The binder covers a mostly helical surface where leucines and phenylalanines lie among polar side chains. That surface belongs to an HTH luxR-type domain-containing protein from Cytophagales, and the binder is a nanobody, numbered sequentially along its chain. All structures and binding effects here are inferred by computation, not observed.

Target sequence: MHTLNNLSPQEKKILQLISLGFKSKQIAEKLFISTHTVKNHKSNICIKLNFKTTAELNFYAFSNAALLQDLGGADTYLSG

Starting nanobody: QVQLQESGGGLVQAGGSLRLSCAASGNTFNIQAMGWYRQAPGKEREFVAGIVRSGNIFYADSVKGRFTISRDNAKNTVYLQMNSLKPEDTAVYYCAVGILPRGSYSLVRWYWGQGTQVTVSS

Predicted starting complex, target first:
């Protein structure tokens, strides 16, 4: 049911930013990490969600983000 | 806080066309993505089309070639031109916008409109 529960907190943040159309460099700037680290996280997300390409990940993130916001009552993941 | 107003729905014959509009108002400066979803009776809400600020556009396979999404940045309005309509397109169509609020990279939020009915008669 909650396939996103396998994602780390950082991976979830990256997925949310992908859903808004940000590219790896922009995501890196927003999270204060390297672009290389973002790309590694994207690869791990693809493995965990069984995607073979970044294009599949991008489409999934965009098409499902608004729907997934309400899944399980978890509409925000704030650390703090 | 963002408020969304959909318009343009109605009753149309199969093969006809409709153009939906969704105007965003309120605190709109951080809108990063806008899209359309639909929900037919007894079915789950599904993605139709979306556009991100950078200009990338996404369509569900079921509407490719028939529907066109566009936006007017000056009006914070997204449009869905629906051509070659089929009875299976009958649904309530919802606008959604994705926002990255100021000062937070972890608070992506999506806001929904109230929906507009599209009915395609055969």
């Amino acid at each position: 049911m909650h396939t996103l529960n396998n994602l780390s907190p950082q991976e979830k943040k990256i997925l949310q930013l992908i859903s808004l159309g940000f590219k790896s460099k922009q995501i890196a700037e927003k999270l204060f990490i390297s672009t290389h680290t973002v790309k590694n996280h994207k690869s791990n997300i693809c493995i965990k969600l069984n995607f073979k390409t970044t294009a599949e990940l991008n489409f999934y993130a965009f098409s499902n983000a608004a729907l997934l916001q309400d899944l399980g009552g978890a509409d925000t993941y704030l650390s703090g | 806080q963002v408020q969304l107003q959909e318009s343009g729905g109605g009753l149309v014959q199969a093969g006809g066309s409709l153009r939906l509009s969704c105007a965003a108002s309120g605190n709109t400066f951080n809108i990063q993505a806008m899209g359309w979803y639909r929900q037919a009776p007894g079915k789950e809400r599904e993605f139709v089309a979306g556009i991100v600020r950078s200009g990338n556009i996404f369509y569900a396979d079921s509407v490719k070639g028939r529907f066109t999404i566009s936006r007017d940045n000056a009006k914070n309005t997204v449009y869905l031109q629906m051509n070659s309509l089929k009875p299976e397109d009958t649904a309530v169509y919802y606008c959604a916008v994705g926002i990255l609020p100021r000062g937070s990279y972890s608070l992506v939020r999506w806001y929904w409109g109230q929906g507009t009915q599209v009915t395609v008669s055969s």

Each mutant is built on the best design so far, the baseline, and compared with it. Swaps are always in the binder.

Binder residues Gly50, in CDR2, and Ser106, in CDR3, only graze the target's Phe62 and Lys13, respectively. Is predicted binding enhanced by G50K with S106Y? No, diminished. The mutant has no reliable pose, so neither swap can be singled out, and the baseline stays.

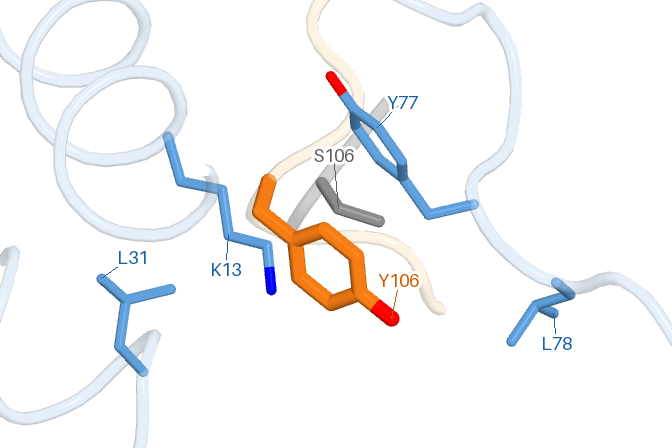
S106Y near target Lys13, Leu31, Tyr77 and Leu78, with the old side chain gray, the new one orange and the target's residues blue. Each close-up shows one of several predicted models, with close polar atoms joined by dashes; a bond that most other predictions lack is treated as absent in the text.

The binder's Phe58, in CDR2, rests against target Phe59 and Phe62. Is the computed effect of F58R on affinity positive, negative, or null? Strongly negative. No convincing pose emerges, perhaps because a charged, flexible chain is a poor substitute for a ring on this aromatic patch.

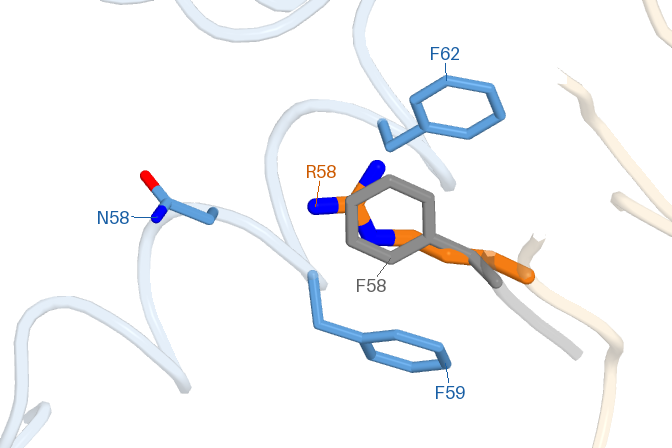
F58R with target Asn58, Phe59 and Phe62.

F58V keeps that same position nonpolar but makes it smaller. What is the expected affinity change? A decrease. Valine still reaches both target phenylalanines, but binder Ala33 loses target Phe62. Being hydrophobic seems insufficient here without a ring's breadth.

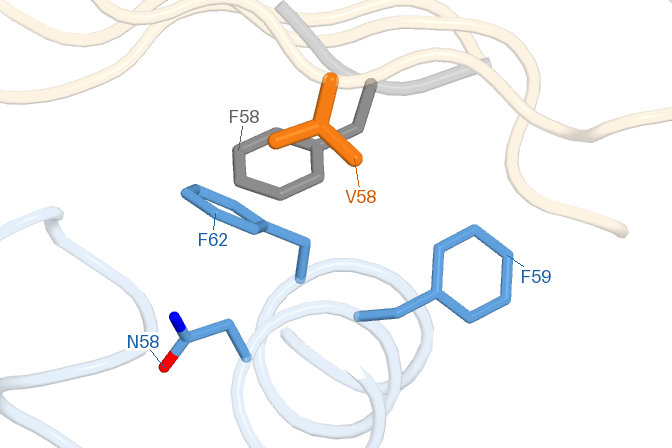
F58V with target Asn58, Phe59 and Phe62.

Binder Gly50 hardly meets target Phe62, while Tyr105, in CDR3, lies against target Lys13 and Leu31. Do you think G50L with Y105S pushes predicted affinity up or down? Up, and this becomes the baseline. The pose shifts, Leu50 settles against Phe62, and Ser105 has no lasting contact. Leucine may fill space that glycine left empty, though the pair alone cannot establish that.

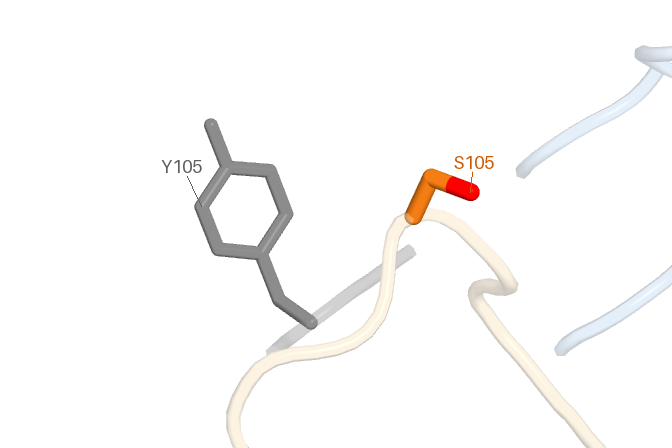
Y105S, with the old binder laid onto the new pose and no target residue near enough to draw.

The binder's Leu50 now leans on target Phe62. What is the expected binding outcome of L50E? Probably much diminished binding. The pose becomes uncertain. Burying a carboxylate against a nonpolar ring would strip it of water and offer little in return.

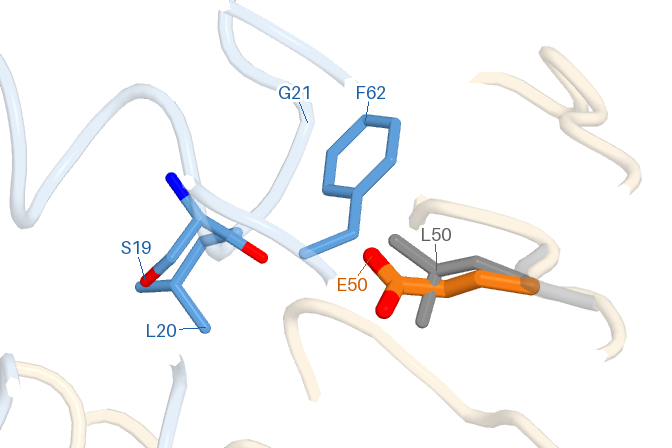
L50E laid onto the earlier design's pose, with target Ser19, Leu20, Gly21 and Phe62.

Binder Ala33, in CDR1, touches target Leu20, which Gly98, in CDR3, just brushes. Does A33G with G98T show enhanced predicted affinity over the baseline? No, greatly diminished. No dependable pose is found. Losing alanine's methyl group or crowding the site with threonine could each be responsible.

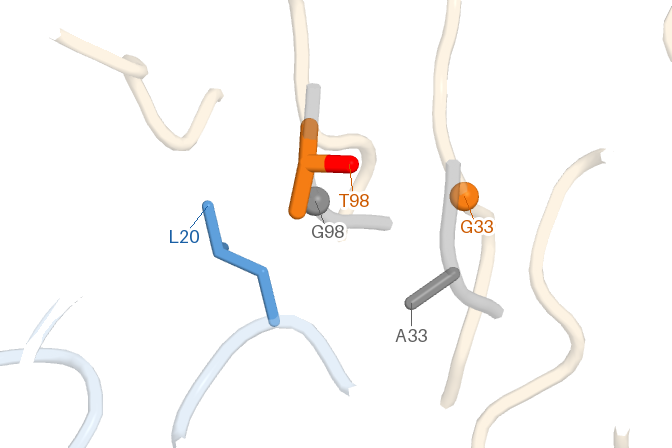
G98T and A33G with target Leu20.

The binder's Gln32, in CDR1, contacts target Phe22, while Arg109, in CDR3, lies against target Gln69 and forms a salt bridge with Asp70. Is modelled binding enhanced by Q32G with R109H? No, sharply diminished. With no trustworthy pose, the cause is unclear, although glycine has no side chain to offer and histidine is shorter than arginine and mostly uncharged.

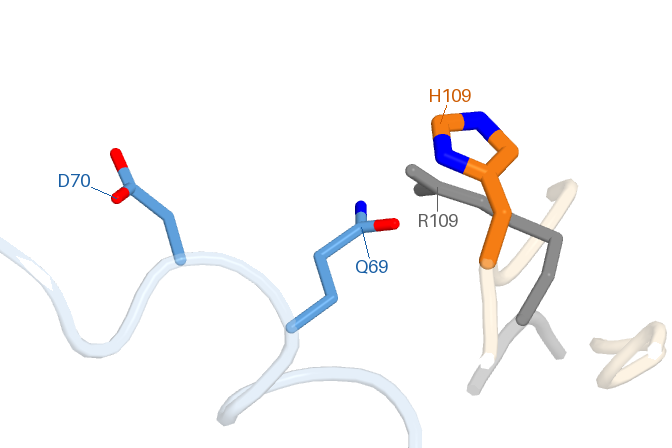
R109H with target Gln69 and Asp70.

Binder Val52, in CDR2, sits on target Gly21, and Val108, in CDR3, meets target Gln16, Leu20 and Gln69. Is the predicted effect of V52Y with V108N positive, negative, or null? Strongly negative. Tyr52 gains contacts, including a hydrogen bond to the target's Ser19 backbone, but the pose shifts and Asn108 retains only Leu20. The bulky ring may displace the binder, or polar asparagine may suit the leucine poorly.

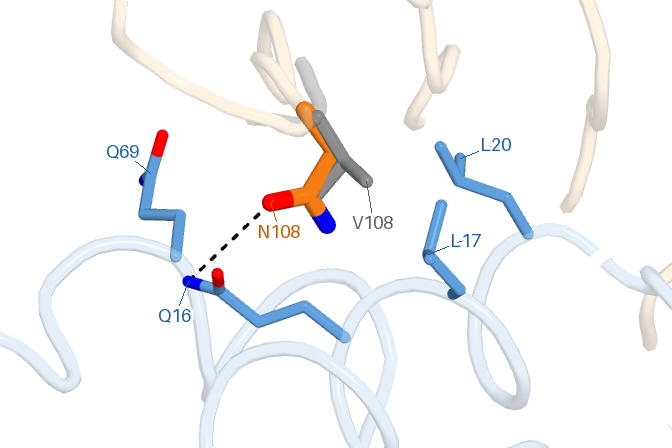
V108N with target Gln16, Leu17, Leu20 and Gln69.

Q32W puts a large ring where the binder's glutamine touches target Phe22. What is the expected affinity change? A decrease. Tryptophan keeps Phe22 and adds packing and a backbone hydrogen bond at target Leu20, yet binder Arg109 loses target Gln69 and Asp70. A local gain appears to be paid for elsewhere.

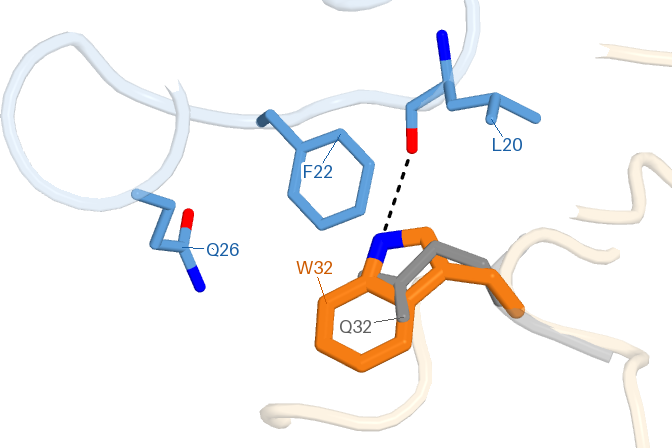
Q32W with target Leu20, Phe22 and Gln26.

R109E reverses the binder's charge opposite target Gln69 and Asp70. Would you say it pushes computed affinity up or down? Down. Glutamate holds no stable contact with the target, plausibly because like charges repel where a salt bridge stood.

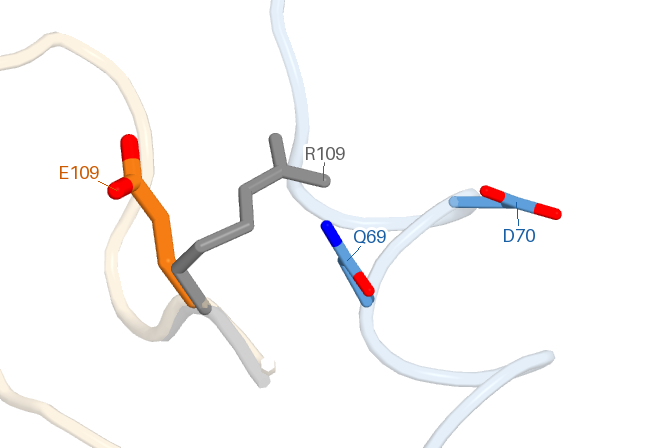
R109E with target Gln69 and Asp70.

Binder Gln32 contacts target Phe22, and Leu100, in CDR3, nestles among target Leu20, Phe22 and Lys30. What is the expected binding outcome of Q32E with L100I? Probably improved binding, and both swaps enter the baseline. Each new residue keeps its predecessor's partners, and binder Arg109 gains a hydrogen bond to target Gln69. The contacts do not reveal which swap helps.

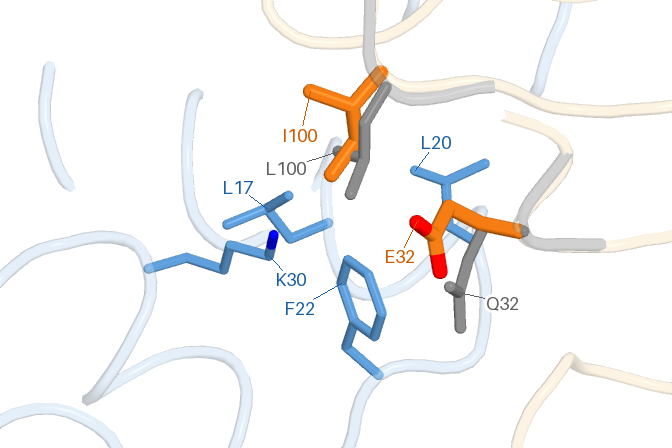
L100I and Q32E with target Leu17, Leu20, Phe22 and Lys30.

The binder's Ser105 has no regular partner on the target. Does S105Y, restoring the original residue, show enhanced predicted affinity? No, comparable, so serine stays. Tyrosine merely skims target Gly73, and binder Arg109 loses its hydrogen bond to Gln69. This indifference suggests that G50L drove the earlier gain.

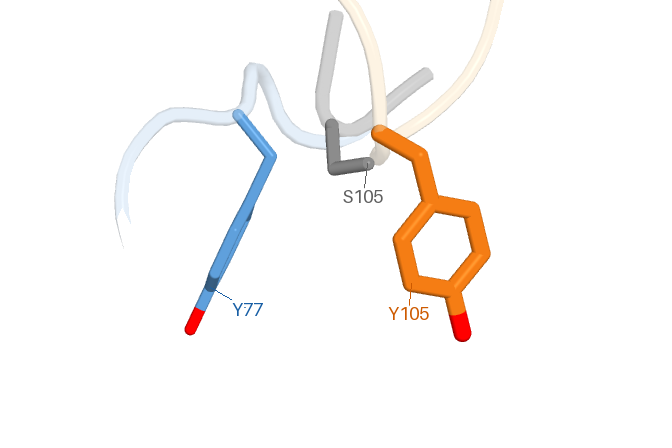
S105Y with target Tyr77.

Binder Leu50 rests on target Phe62, whereas Ser106 makes no consistent contact. Is predicted binding enhanced by L50F with S106E? No, severely diminished. The mutant lacks a credible pose. Phenylalanine may be too large for the space leucine fills, but the added charge could also be at fault.

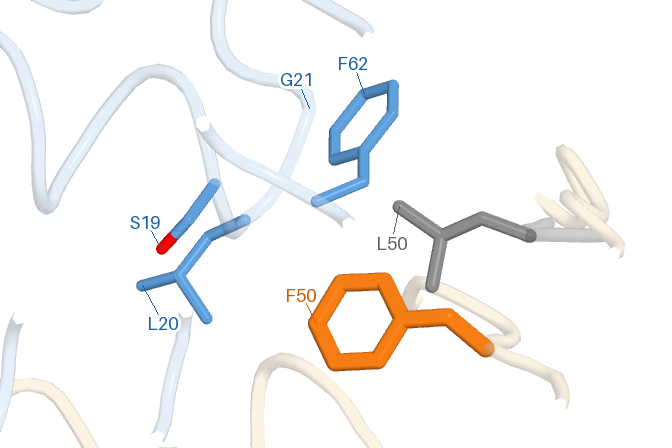
L50F with target Ser19, Leu20, Gly21 and Phe62.

The binder's Glu32 touches target Phe22, and Asn56, in CDR2, only just reaches target Lys23. Is the modelled effect of E32L with N56W positive, negative, or null? Strongly negative. Leu32 meets target Leu20 instead, Trp56 finds no firm partner, and in the shifted pose CDR3 loses target Lys13, Gln16 and Lys30. Extra hydrophobic surface seems of little use if the binder is seated differently.

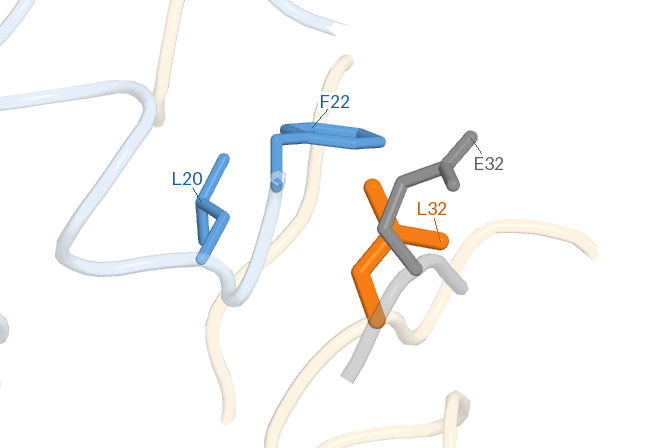
E32L with target Leu20 and Phe22.

In this baseline, binder Phe58 lies against target Gly21 and Phe62. What is the expected affinity change for F58Y? An increase, making this the baseline. Tyrosine keeps both contacts and hydrogen bonds to the Gly21 backbone. Binder Asn56 also bonds to that backbone, Ser54 bonds to target Gln26, and Val52 reaches target Phe22. The added hydroxyl probably helps anchor CDR2 while the ring preserves the packing.

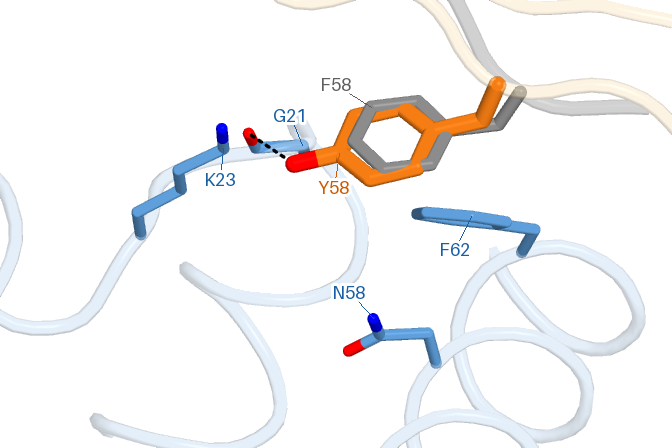
F58Y with target Gly21, Lys23, Asn58 and Phe62.

Binder Tyr58 bridges target Gly21 and Phe62, while Ile99, in CDR3, grazes target Leu20. In your view, does Y58K with I99L push predicted affinity up or down? Down. Leu99 is as marginal as isoleucine, but Lys58 keeps only Phe62, and the hydrogen bonds that arrived with tyrosine vanish. That points toward the lysine, without isolating it.

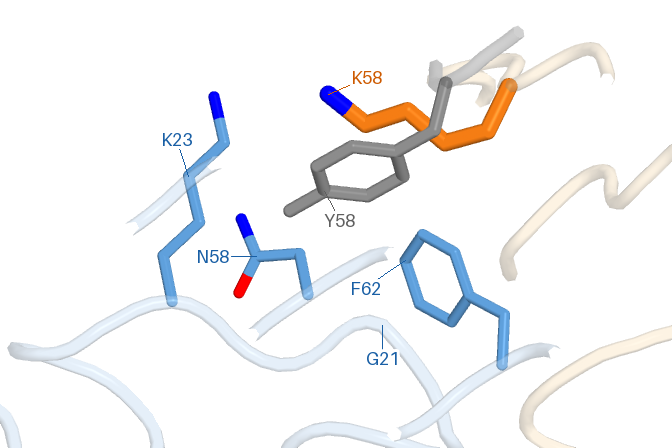
Y58K with target Gly21, Lys23, Asn58 and Phe62.

Binder Asn56 now touches target Lys23 and hydrogen bonds to Gln26 and the Gly21 backbone. Leu107, in CDR3, lies along target Lys13, Gln16 and Leu17. What is the expected binding outcome of N56I with L107R? Probably diminished binding. Ile56 keeps only Lys23, and Arg107 makes just glancing contacts. Either the lost hydrogen bonds or the lost packing could account for it.

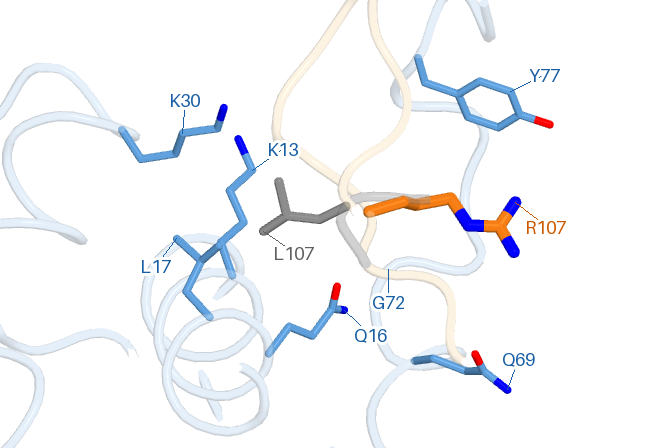
L107R with target Lys13, Gln16, Leu17 and Gln69 among the residues drawn.

The binder's Val108 sits among target Gln16, Leu20 and Gln69. Does V108I show enhanced computed affinity over the baseline? No, comparable, and valine stays. Isoleucine keeps the same partners, while binder Trp110 loses a hydrogen bond to target Ser19. The site seems to tolerate an extra carbon without rewarding it.

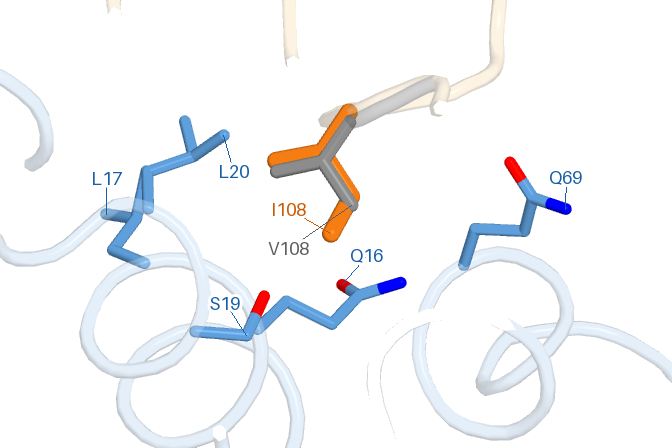
V108I with target Gln16, Leu17, Ser19, Leu20 and Gln69.

N56R replaces only the binder asparagine that meets target Gly21, Lys23 and Gln26. Is predicted binding enhanced? No, greatly diminished. Arginine brings positive charge close to Lys23, asparagine's hydrogen bonds disappear, and so do those from binder Ser54 and Tyr58. Repulsion and extra length likely disrupt the whole network.

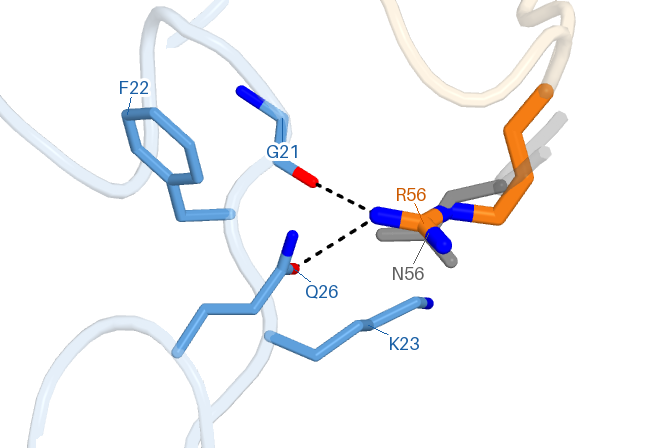
N56R with target Gly21, Phe22, Lys23 and Gln26.

The best design carries Q32E, G50L, F58Y, L100I and Y105S. Its predicted binding is far better than the starting nanobody's, and its interface is modelled with confidence.

Final nanobody: QVQLQESGGGLVQAGGSLRLSCAASGNTFNIEAMGWYRQAPGKEREFVALIVRSGNIYYADSVKGRFTISRDNAKNTVYLQMNSLKPEDTAVYYCAVGIIPRGSSSLVRWYWGQGTQVTVSS

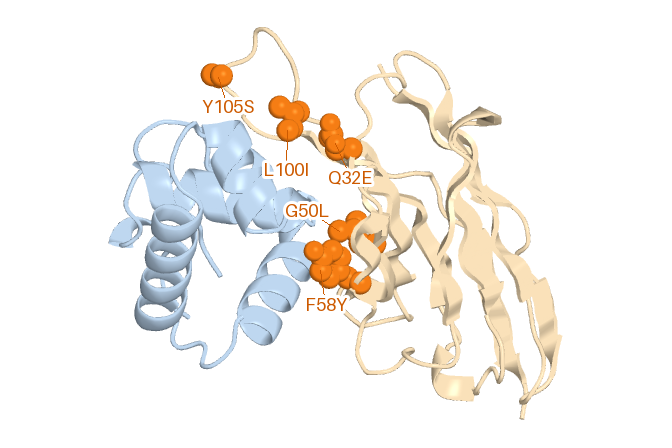
The whole final complex, with the target pale blue, the binder pale orange and side chains that differ from the start as orange spheres.

The predictions favor nonpolar cover for the target's Leu20 and Phe62, edged with hydrogen bonds. Around Phe62, they favor leucine at binder position 50 and tyrosine at 58, alongside the untested framework residues Tyr37 and Phe47. Around Leu20, the binder uses Ala33, Ile100, valine or isoleucine at 108, and the untested Trp110, with Leu107 extending the cover to target Leu17. Target Gly21 and Gln26 appear to want compact polar partners, supplied by binder Asn56 and Ser54. Arginine is preferred to glutamate at binder position 109, near target Gln69, while serine and tyrosine serve equally at 105.

The predictions disfavor charge against Phe62, loss of the ring at binder position 58, arginine beside target Lys23, and bulky residues, such as tryptophan at binder position 32, that add local contacts while others are lost across the interface.